# A nanobody against a DUF2442 domain-containing protein

The target was a DUF2442 domain-containing protein from Halodesulfovibrio.

Target sequence: MEQVHQQKAAKMPPFTKYTYSREGIDCVLFFDEKRKWRITINGITPDAKFKKPDTCLEELVANEVMTAWGVGSEILALVPIELDLWERHKA

Starting nanobody, numbered sequentially along the chain: EVQLVESGGGLVQTGDSLRLSCAASGSNKPLLVEAWFRQAPGKQRELVARVYRNGRKSYADFAKVRFTISRDTAKQTVYLQMSSLRPEDTAVYYCAVLDPDGLYWGQGTQVTVSS

Structure prediction before any mutation:
């Protein structure tokens, strides 16, 4: 079975996943199969999707939207929003 | 290991101002997030304000107008300036910091606002 990867590789961002883990905090920021950025914090993934990873962090973490999904404010308030603090993963 | 000491709490009257301080010591790494929380008797601890390494600040709704978080990097100290205090602000105030090694909490400072 032949795979068609060349055209999709040209549309991929250079990094498709960022992770941040510390005691009590386990976060995965990822580019999904529909080419949108989403975040999972401690196993919770809201339905919200974004075109850019920094917008995802700003809206869901910094603006506290994630609390409506059950992530406690003590966990959420201490998740960093600068991408250079996260471990990057290539496509 | 980071140690945090809060100070500046006390008994004040409605309408007064207070400045809380949280001095961090024992850290040789940059602080990534610094925050103030508060807990009133019988209630869950709640966020008051936070500041990120890049300087972005955010506040709980009750704090947006009356409280200001700030940081003095040279002193490794974070402040909470509280103005127009109300009896419902009565709580133990805790600072919290995140560095690359972990999450640290202070022991808290009592703020009591009388009517």
């Amino acid at each position: 079975m032949e795979q068609v990867h060349q055209q999709k590789a040209a549309k991929m961002p250079p990094f498709t996943k960022y992770t941040y883990s510390r005691e009590g905090i386990d976060c995965v920021l990822f580019f999904d199969e529909k080419r949108k950025w989403r975040i999972t914090i401690n196993g919770i993934t809201p339905d919200a999707k974004f075109k850019k990873p920094d917008t995802c962090l700003e809206e869901l973490v910094a603006n506290e939207v994630m609390t409506a999904w059950g992530v406690g404010s003590e966990i959420l308030a201490l998740v960093p929003i600068e991408l250079d603090l996260w471990e990057r993963h290539k496509a | 290991e980071v140690q945090l000491v809060e100070s500046g709490g006390g008994l004040v009257q409605t309408g007064d101002s207070l400045r809380l301080s949280c001095a961090a010591s024992g850290s040789n790494k940059p602080l990534l997030v610094e925050a103030w929380f508060r807990q009133a008797p019988g209630k869950q601890r709640e966020l008051v304000a936070r500041v990120y390494r890049n300087g972005r600040k955010s506040y709980a709704d009750f704090a947006k107008v009356r409280f200001t978080i700030s940081r003095d990097t040279a002193k490794q100290t974070v402040y909470l300036q509280m103005s127009s205090l109300r009896p419902e602000d009565t709580a133990v105030y805790y600072c919290a910091v995140l560095d690359p090694d972990g999450l640290y909490w202070g022991q808290g400072t009592q703020v009591t606002v009388s009517s």

All structures and binding outcomes described here were computed, and none was measured.

## CDR2 and the target's acidic residues

Trial 1 made the change R53Y in the nanobody's CDR2, and it came out far behind the starting design in the prediction. R53 had formed salt bridges with target E82 and D84 while resting against target L85. Tyrosine can cover a leucine but has no positive charge to offer the acids. The variant could not be placed reliably on the target, which suggested that the starting design depended on that charge pairing.

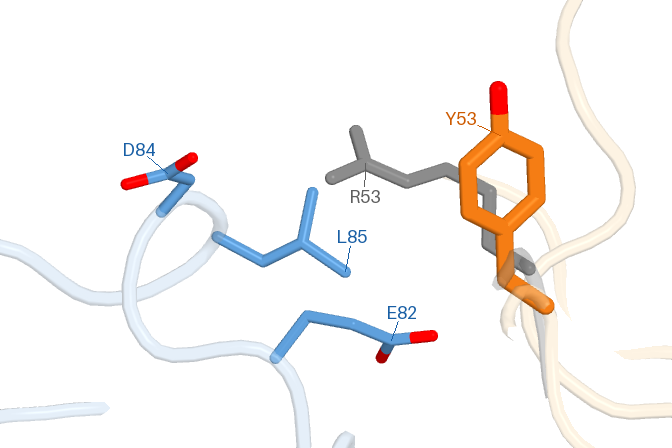
R53Y near target E82, D84 and L85, with the old side chain in gray, the new one in orange and target residues in blue. Only one of the repeated predictions is pictured each time, with dashes for its possible hydrogen bonds; the text follows the consensus of the predictions, so the two can differ.

Trial 2 tried N54S, next door, and came out behind in the prediction. N54 had lain against target E82 and made a backbone hydrogen bond to it. Serine is still polar but shorter, so it may have covered less of the glutamate. With no dependable model of the complex, that remained a guess.

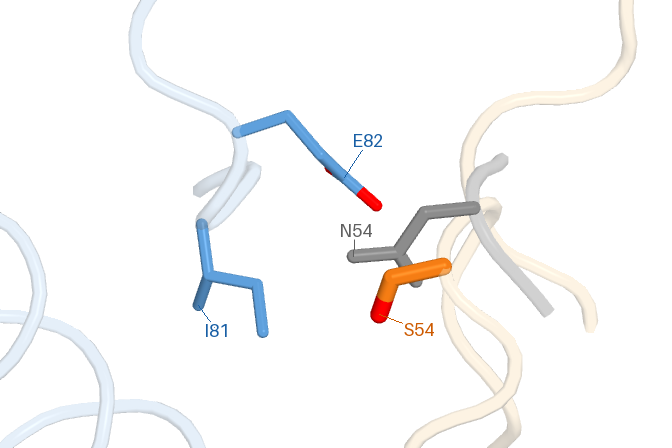
N54S beside target I81 and E82.

In trial 3, R56S/L103Q fell far behind in the prediction. R56 in CDR2 had stretched across target E58, A62 and I81, forming a salt bridge with E58 and a hydrogen bond with target N63. L103 in CDR3 had touched target L78. Serine lacks arginine's reach and charge, and glutamine is a polar partner for a leucine. Either could have contributed, and no convincing complex emerged. The starting design remained the incumbent, the best design so far.

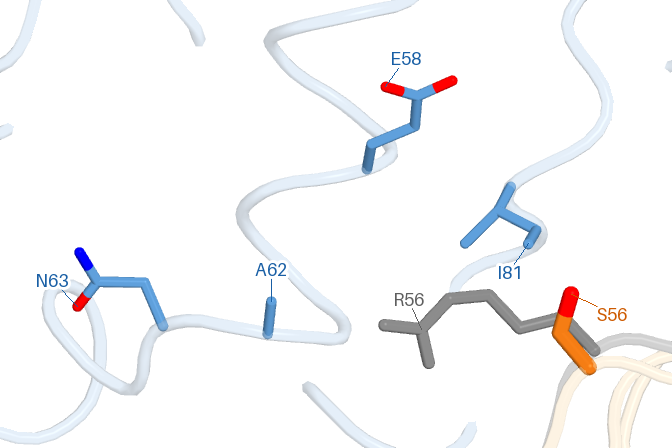
R56S with target E58, A62, N63 and I81.

## CDR3 and the surface around target L78

Trial 4 combined N54S/D101A/L103F and came out ahead in the prediction. Where L103 had touched only target L78, F103 lay against both A77 and L78, as a broad hydrophobic ring is well suited to do. S54 kept the contact and backbone hydrogen bond with target E82, and the neighbouring nanobody residue R53 gained a backbone hydrogen bond to E82 as well. Position 101 only grazed target R22, whether it held aspartate or alanine.

Because N54S had come out behind by itself, the CDR3 changes were the likelier source of the gain, though this trial could not divide the credit. All three changes were carried forward in the new incumbent.

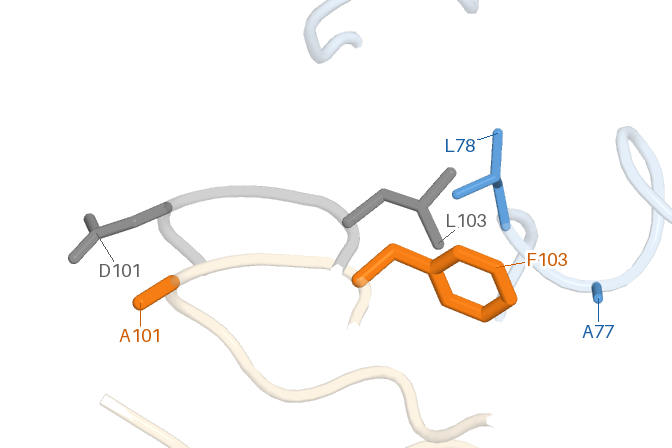
L103F and D101A, shown with target A77 and L78.

Trial 5 restored leucine with F103L, and the prediction put it far behind the incumbent. The ring that had covered target A77 and L78 was gone, and the nanobody no longer took up a well-defined position. Since S54 and A101 were still present, this reversal isolated position 103: the incumbent's predicted advantage needed the phenylalanine. Hydrophobic character alone was evidently insufficient, and the ring's size or flat shape probably mattered.

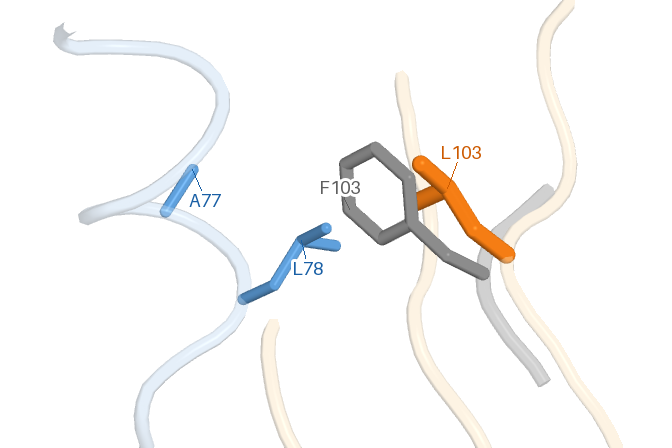
F103L next to target A77 and L78.

F103P, in trial 6, also came out far behind in the prediction. Proline has little reach with which to replace the ring's contacts with target A77 and L78, and it restricts the backbone and removes an amide hydrogen. The modelled complex was too uncertain to distinguish lost packing from a distorted CDR3.

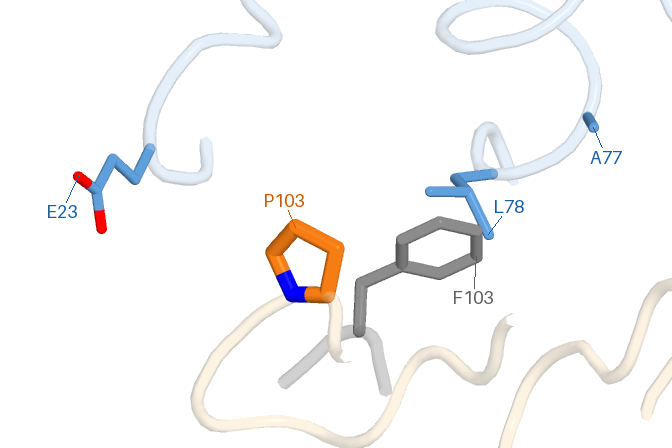
F103P with target E23, A77 and L78.

Trial 7 introduced Y52R/R56E/L98N across CDR2 and CDR3 and landed far behind in the prediction. Y52 had packed against target A62 and I81, R56 had paired with target E58 while touching N63 and I81, and L98 had rested on target L78. The changes put a charge on a nonpolar patch, an acid opposite an acid, and an amide beside a leucine. Each was a plausible liability, but they came together and yielded no trustworthy complex, so none could be singled out.

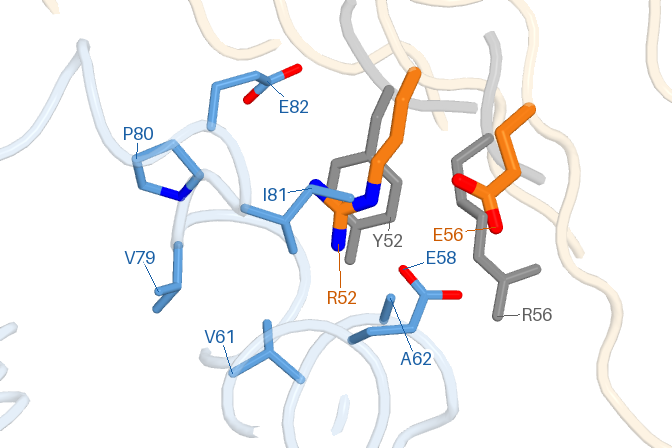
Y52R and R56E among target E58, V61, A62 and V79 through E82.

Trial 8 made the single change L98S, which came out ahead in the prediction. Leucine had offered target L78 only nonpolar contact. Serine still touched that residue and added a hydrogen bond to its backbone, a reminder that even a hydrophobic residue has polar main-chain atoms available for pairing.

The surrounding contacts shifted too. In CDR1, V33 gained contact with target L78 and P80, and L32 with P80. Meanwhile nanobody F37 lost contact with target S73, nanobody L47 with target E64, and nanobody R50 gave up a hydrogen bond to the backbone of target L76. The smaller side chain may have let CDR1 settle closer to the target. S98 became part of the incumbent.

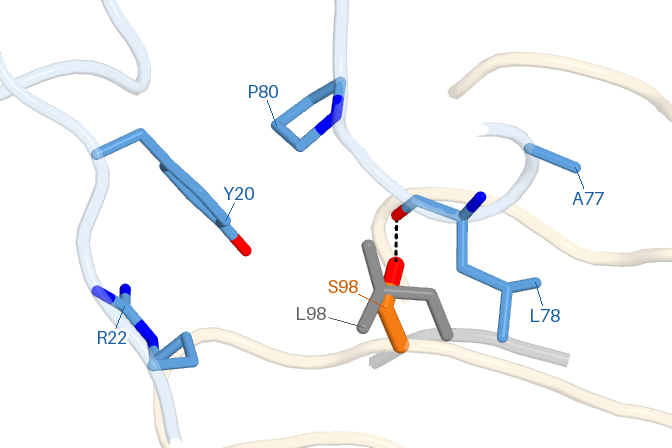
L98S with target Y20, R22, A77, L78 and P80.

With R50K/S98T/P100L, trial 9 came out far behind in the prediction. R50 in CDR2 had formed a salt bridge with target E64 and hydrogen bonds to the backbone of target A62 and A77. Lysine keeps the charge but lacks the branched guanidinium group that can serve several acceptors at once. Threonine added a methyl group where S98 met target L78, and leucine removed the rigidity of P100, whose backbone had hydrogen-bonded to target R22. No reliable arrangement was found, and the responsible change could not be identified.

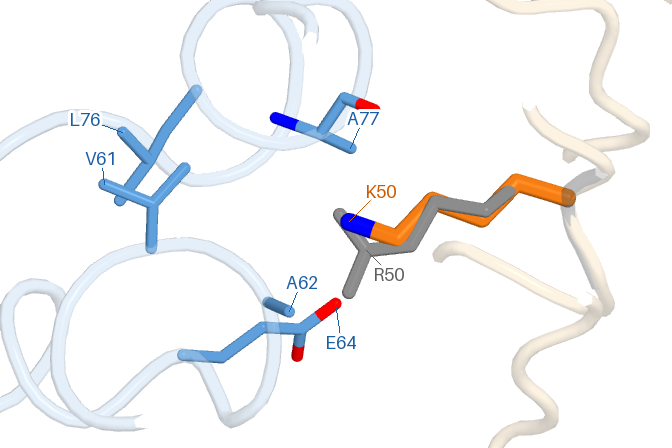
R50K near target V61, A62, E64, L76 and A77, with the variant laid onto the earlier design's pose.

## The CDR loops along target L78 to L85

Trial 10 lengthened a CDR1 side chain with V33I, and the design came out far behind in the prediction. Isoleucine touched target L78 and P80 just as valine had. Elsewhere, nanobody L32, R45 and L47 lost packing against target P80, E74 and A77, respectively. In exchange, nanobody R53 formed a salt bridge with target D84, while nanobody S58 and D99 gained backbone-involving hydrogen bonds with target A62 and R22.

These mixed shifts did not clearly explain so large a drop. One possibility was that the extra carbon crowded a snug site and displaced its neighbours.

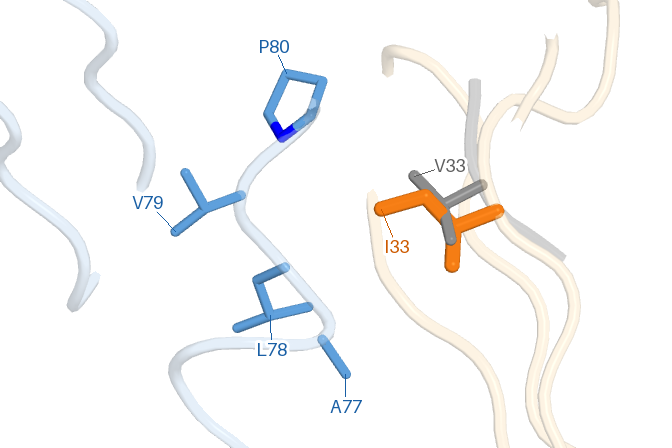
V33I against target A77, L78, V79 and P80.

In trial 11, R56Y came out about level with the incumbent in the prediction. Tyrosine kept the contact with target I81 but gave up the salt bridge with target E58, and nanobody S58 gained a hydrogen bond to the backbone of target A62. The salt bridge thus appeared replaceable in this setting, perhaps because a large side chain still covered I81 or because the new bond compensated. The incumbent kept R56.

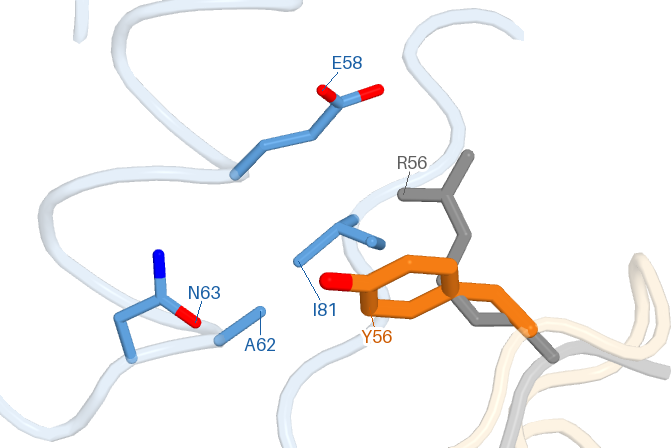
R56Y with target E58, A62, N63 and I81.

Trial 12 paired R53Y/D99M and came out ahead in the prediction. Y53 preserved the backbone hydrogen bond to target E82 and the packing against target L85. In CDR3, D99 had only brushed target Y20 and R22, and M99 only brushed Y20. Nanobody L32 lost its contact with target P80. These contacts did not account for the gain, and neither change could claim it alone.

The comparison with trial 1 was instructive. There, R53Y had removed salt bridges to target E82 and D84, but this incumbent's R53 was no longer making them, so tyrosine probably had less to replace. A change that fails in one background can be accommodated in another. Both Y53 and M99 were carried forward.

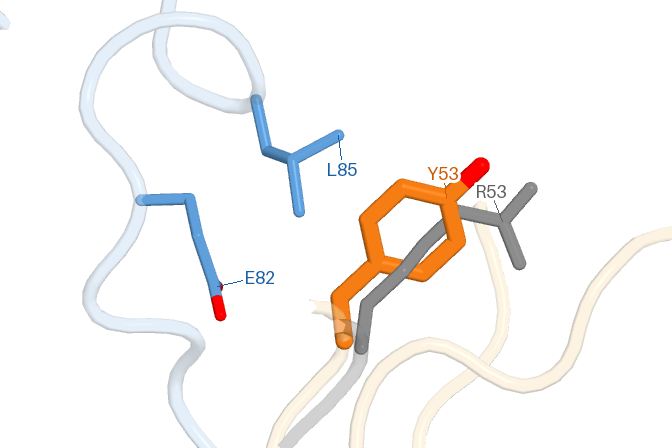
R53Y beside target E82 and L85.

V33S left trial 13 far behind in the prediction. Valine had supplied a branched nonpolar surface to target L78 and P80, whereas serine is smaller and polar, and the variant had no dependable placement. Serine had suited position 98 beside the same target leucine, but there it had found a backbone partner. Position 33 seemed to call for hydrophobic filling instead.

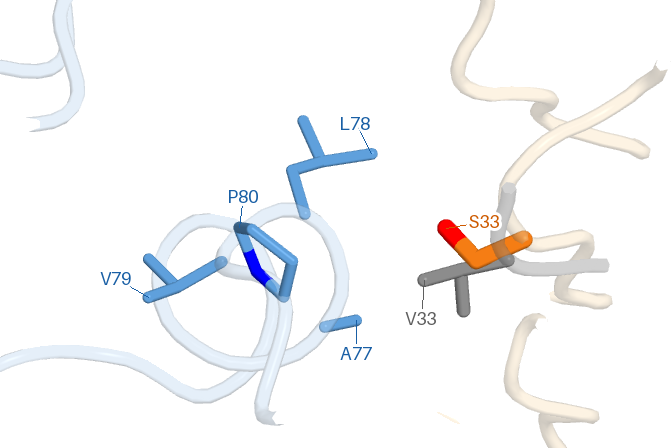
V33S with target A77, L78, V79 and P80.

Trial 14 made three side chains smaller with V33A/P100A/F103I and came out behind in the prediction. A33 still reached target L78 but no longer P80. A100 merely skimmed target R22, without the backbone hydrogen bond P100 had made. In the incumbent, F103 had come to sit among target R22, I25, I75 and L78, and isoleucine kept all of these except I75.

Nanobody R50 also traded its hydrogen bond to the backbone of target A77 for bonds to V61 and L76. Nanobody R45 and Y52 lost packing on target E74 and P80, respectively, while nanobody F37 regained target S73. The pattern suggested a looser fit, though no one change could be blamed.

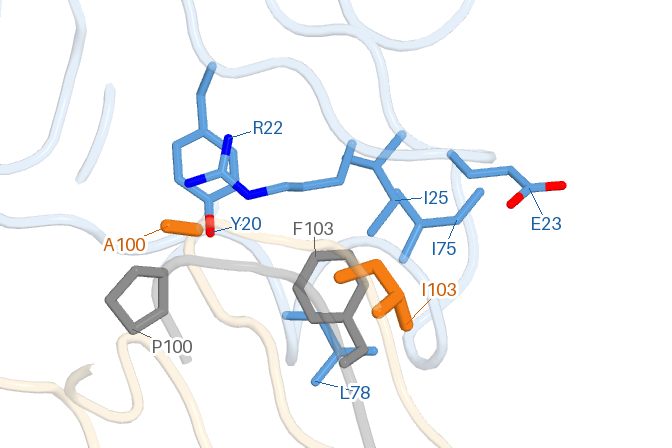
F103I and P100A with target Y20, R22, E23, I25, I75 and L78.

Trial 15 tested V33I/S54H, which the prediction placed far behind. I33 touched target V79 in addition to L78 and P80. H54 kept the packing and backbone hydrogen bond with target E82, but exchanged the further bond that S54 had by then formed with E82 for one to target D84. The contacts looked no poorer and did not explain the result. V33I had already fallen far behind alone, making it the natural suspect, although histidine's effect was not isolated.

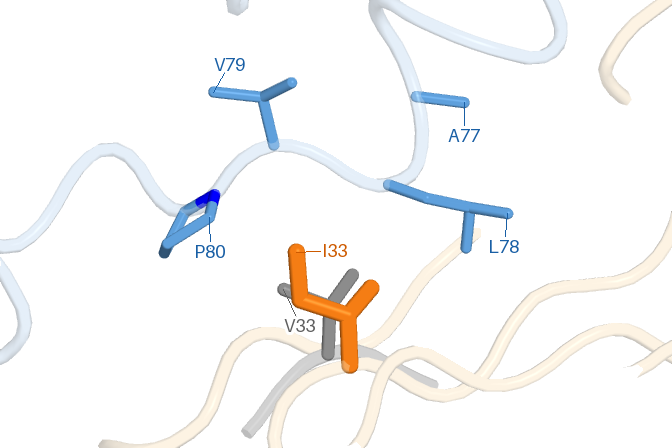
V33I beside target A77, L78, V79 and P80.

In trial 16, S54V/P100Y came out behind in the prediction. Valine retained the packing and backbone hydrogen bond with target E82 but, lacking a hydroxyl, lost serine's additional bond. Y100 kept the backbone hydrogen bond to target R22, showing that this bond did not require proline. Nanobody Y52 lost contact with target A62 and P80. The missing hydroxyl or a less constrained CDR3 could each have contributed, and neither change was kept.

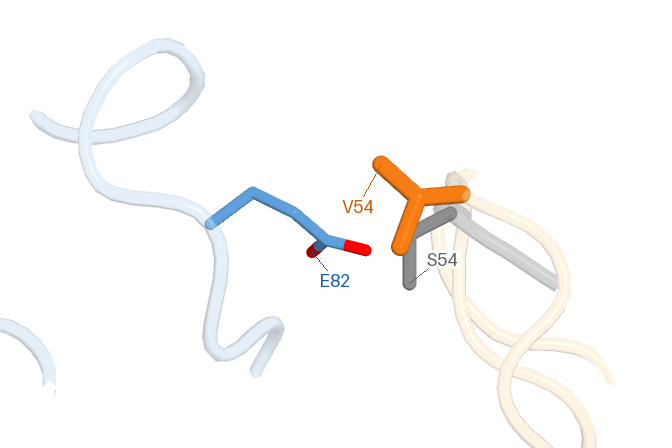
S54V next to target E82.

## The assembled interface

The best design was the incumbent from trial 12, carrying R53Y/N54S/L98S/D99M/D101A/L103F. It came out far ahead of the starting nanobody in the prediction, with a confidently modelled interface.

Final sequence: EVQLVESGGGLVQTGDSLRLSCAASGSNKPLLVEAWFRQAPGKQRELVARVYYSGRKSYADFAKVRFTISRDTAKQTVYLQMSSLRPEDTAVYYCAVSMPAGFYWGQGTQVTVSS

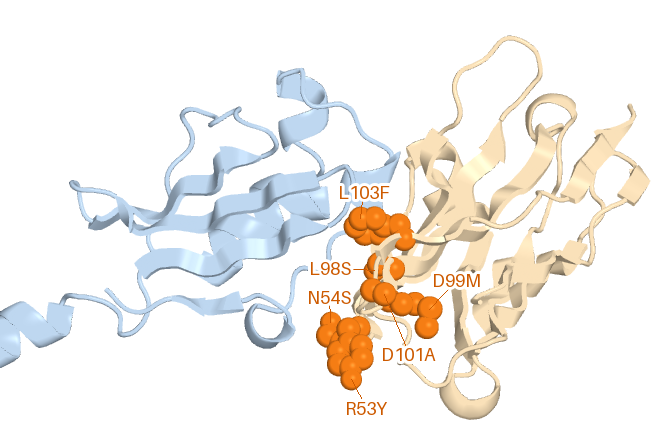
The whole final complex, with the target in pale blue, the nanobody in pale orange and side chains that differ from the start as orange spheres.

## What this target wants from a binder

The predictions favored close, carefully sized packing around target L78, which was contacted by nanobody V33, A96, S98, F103 and W105. Single changes gave the clearest support for phenylalanine at 103, serine at 98 to pair with the target backbone, and valine at 33. They argued against leucine or proline at 103, and against either the larger isoleucine or the polar serine at 33.

Around that centre, the favored design matched target E74, E64 and E58 with nanobody R45, R50 and R56, although tyrosine did about as well at 56. Nanobody Y52 covered target A62, P80 and I81, Y53 and S54 held target E82 through hydrogen bonds, and P100 met target R22 through its backbone. Positions 50, 52 and 100 were only changed in combination, so keeping them is a cautious reading of the predictions, as is avoiding an acid opposite target E58. The preferences at 53 and 54 depended on the rest of the nanobody: tyrosine and serine each came out behind when introduced alone at the start, yet both belonged to the design the predictions favored most.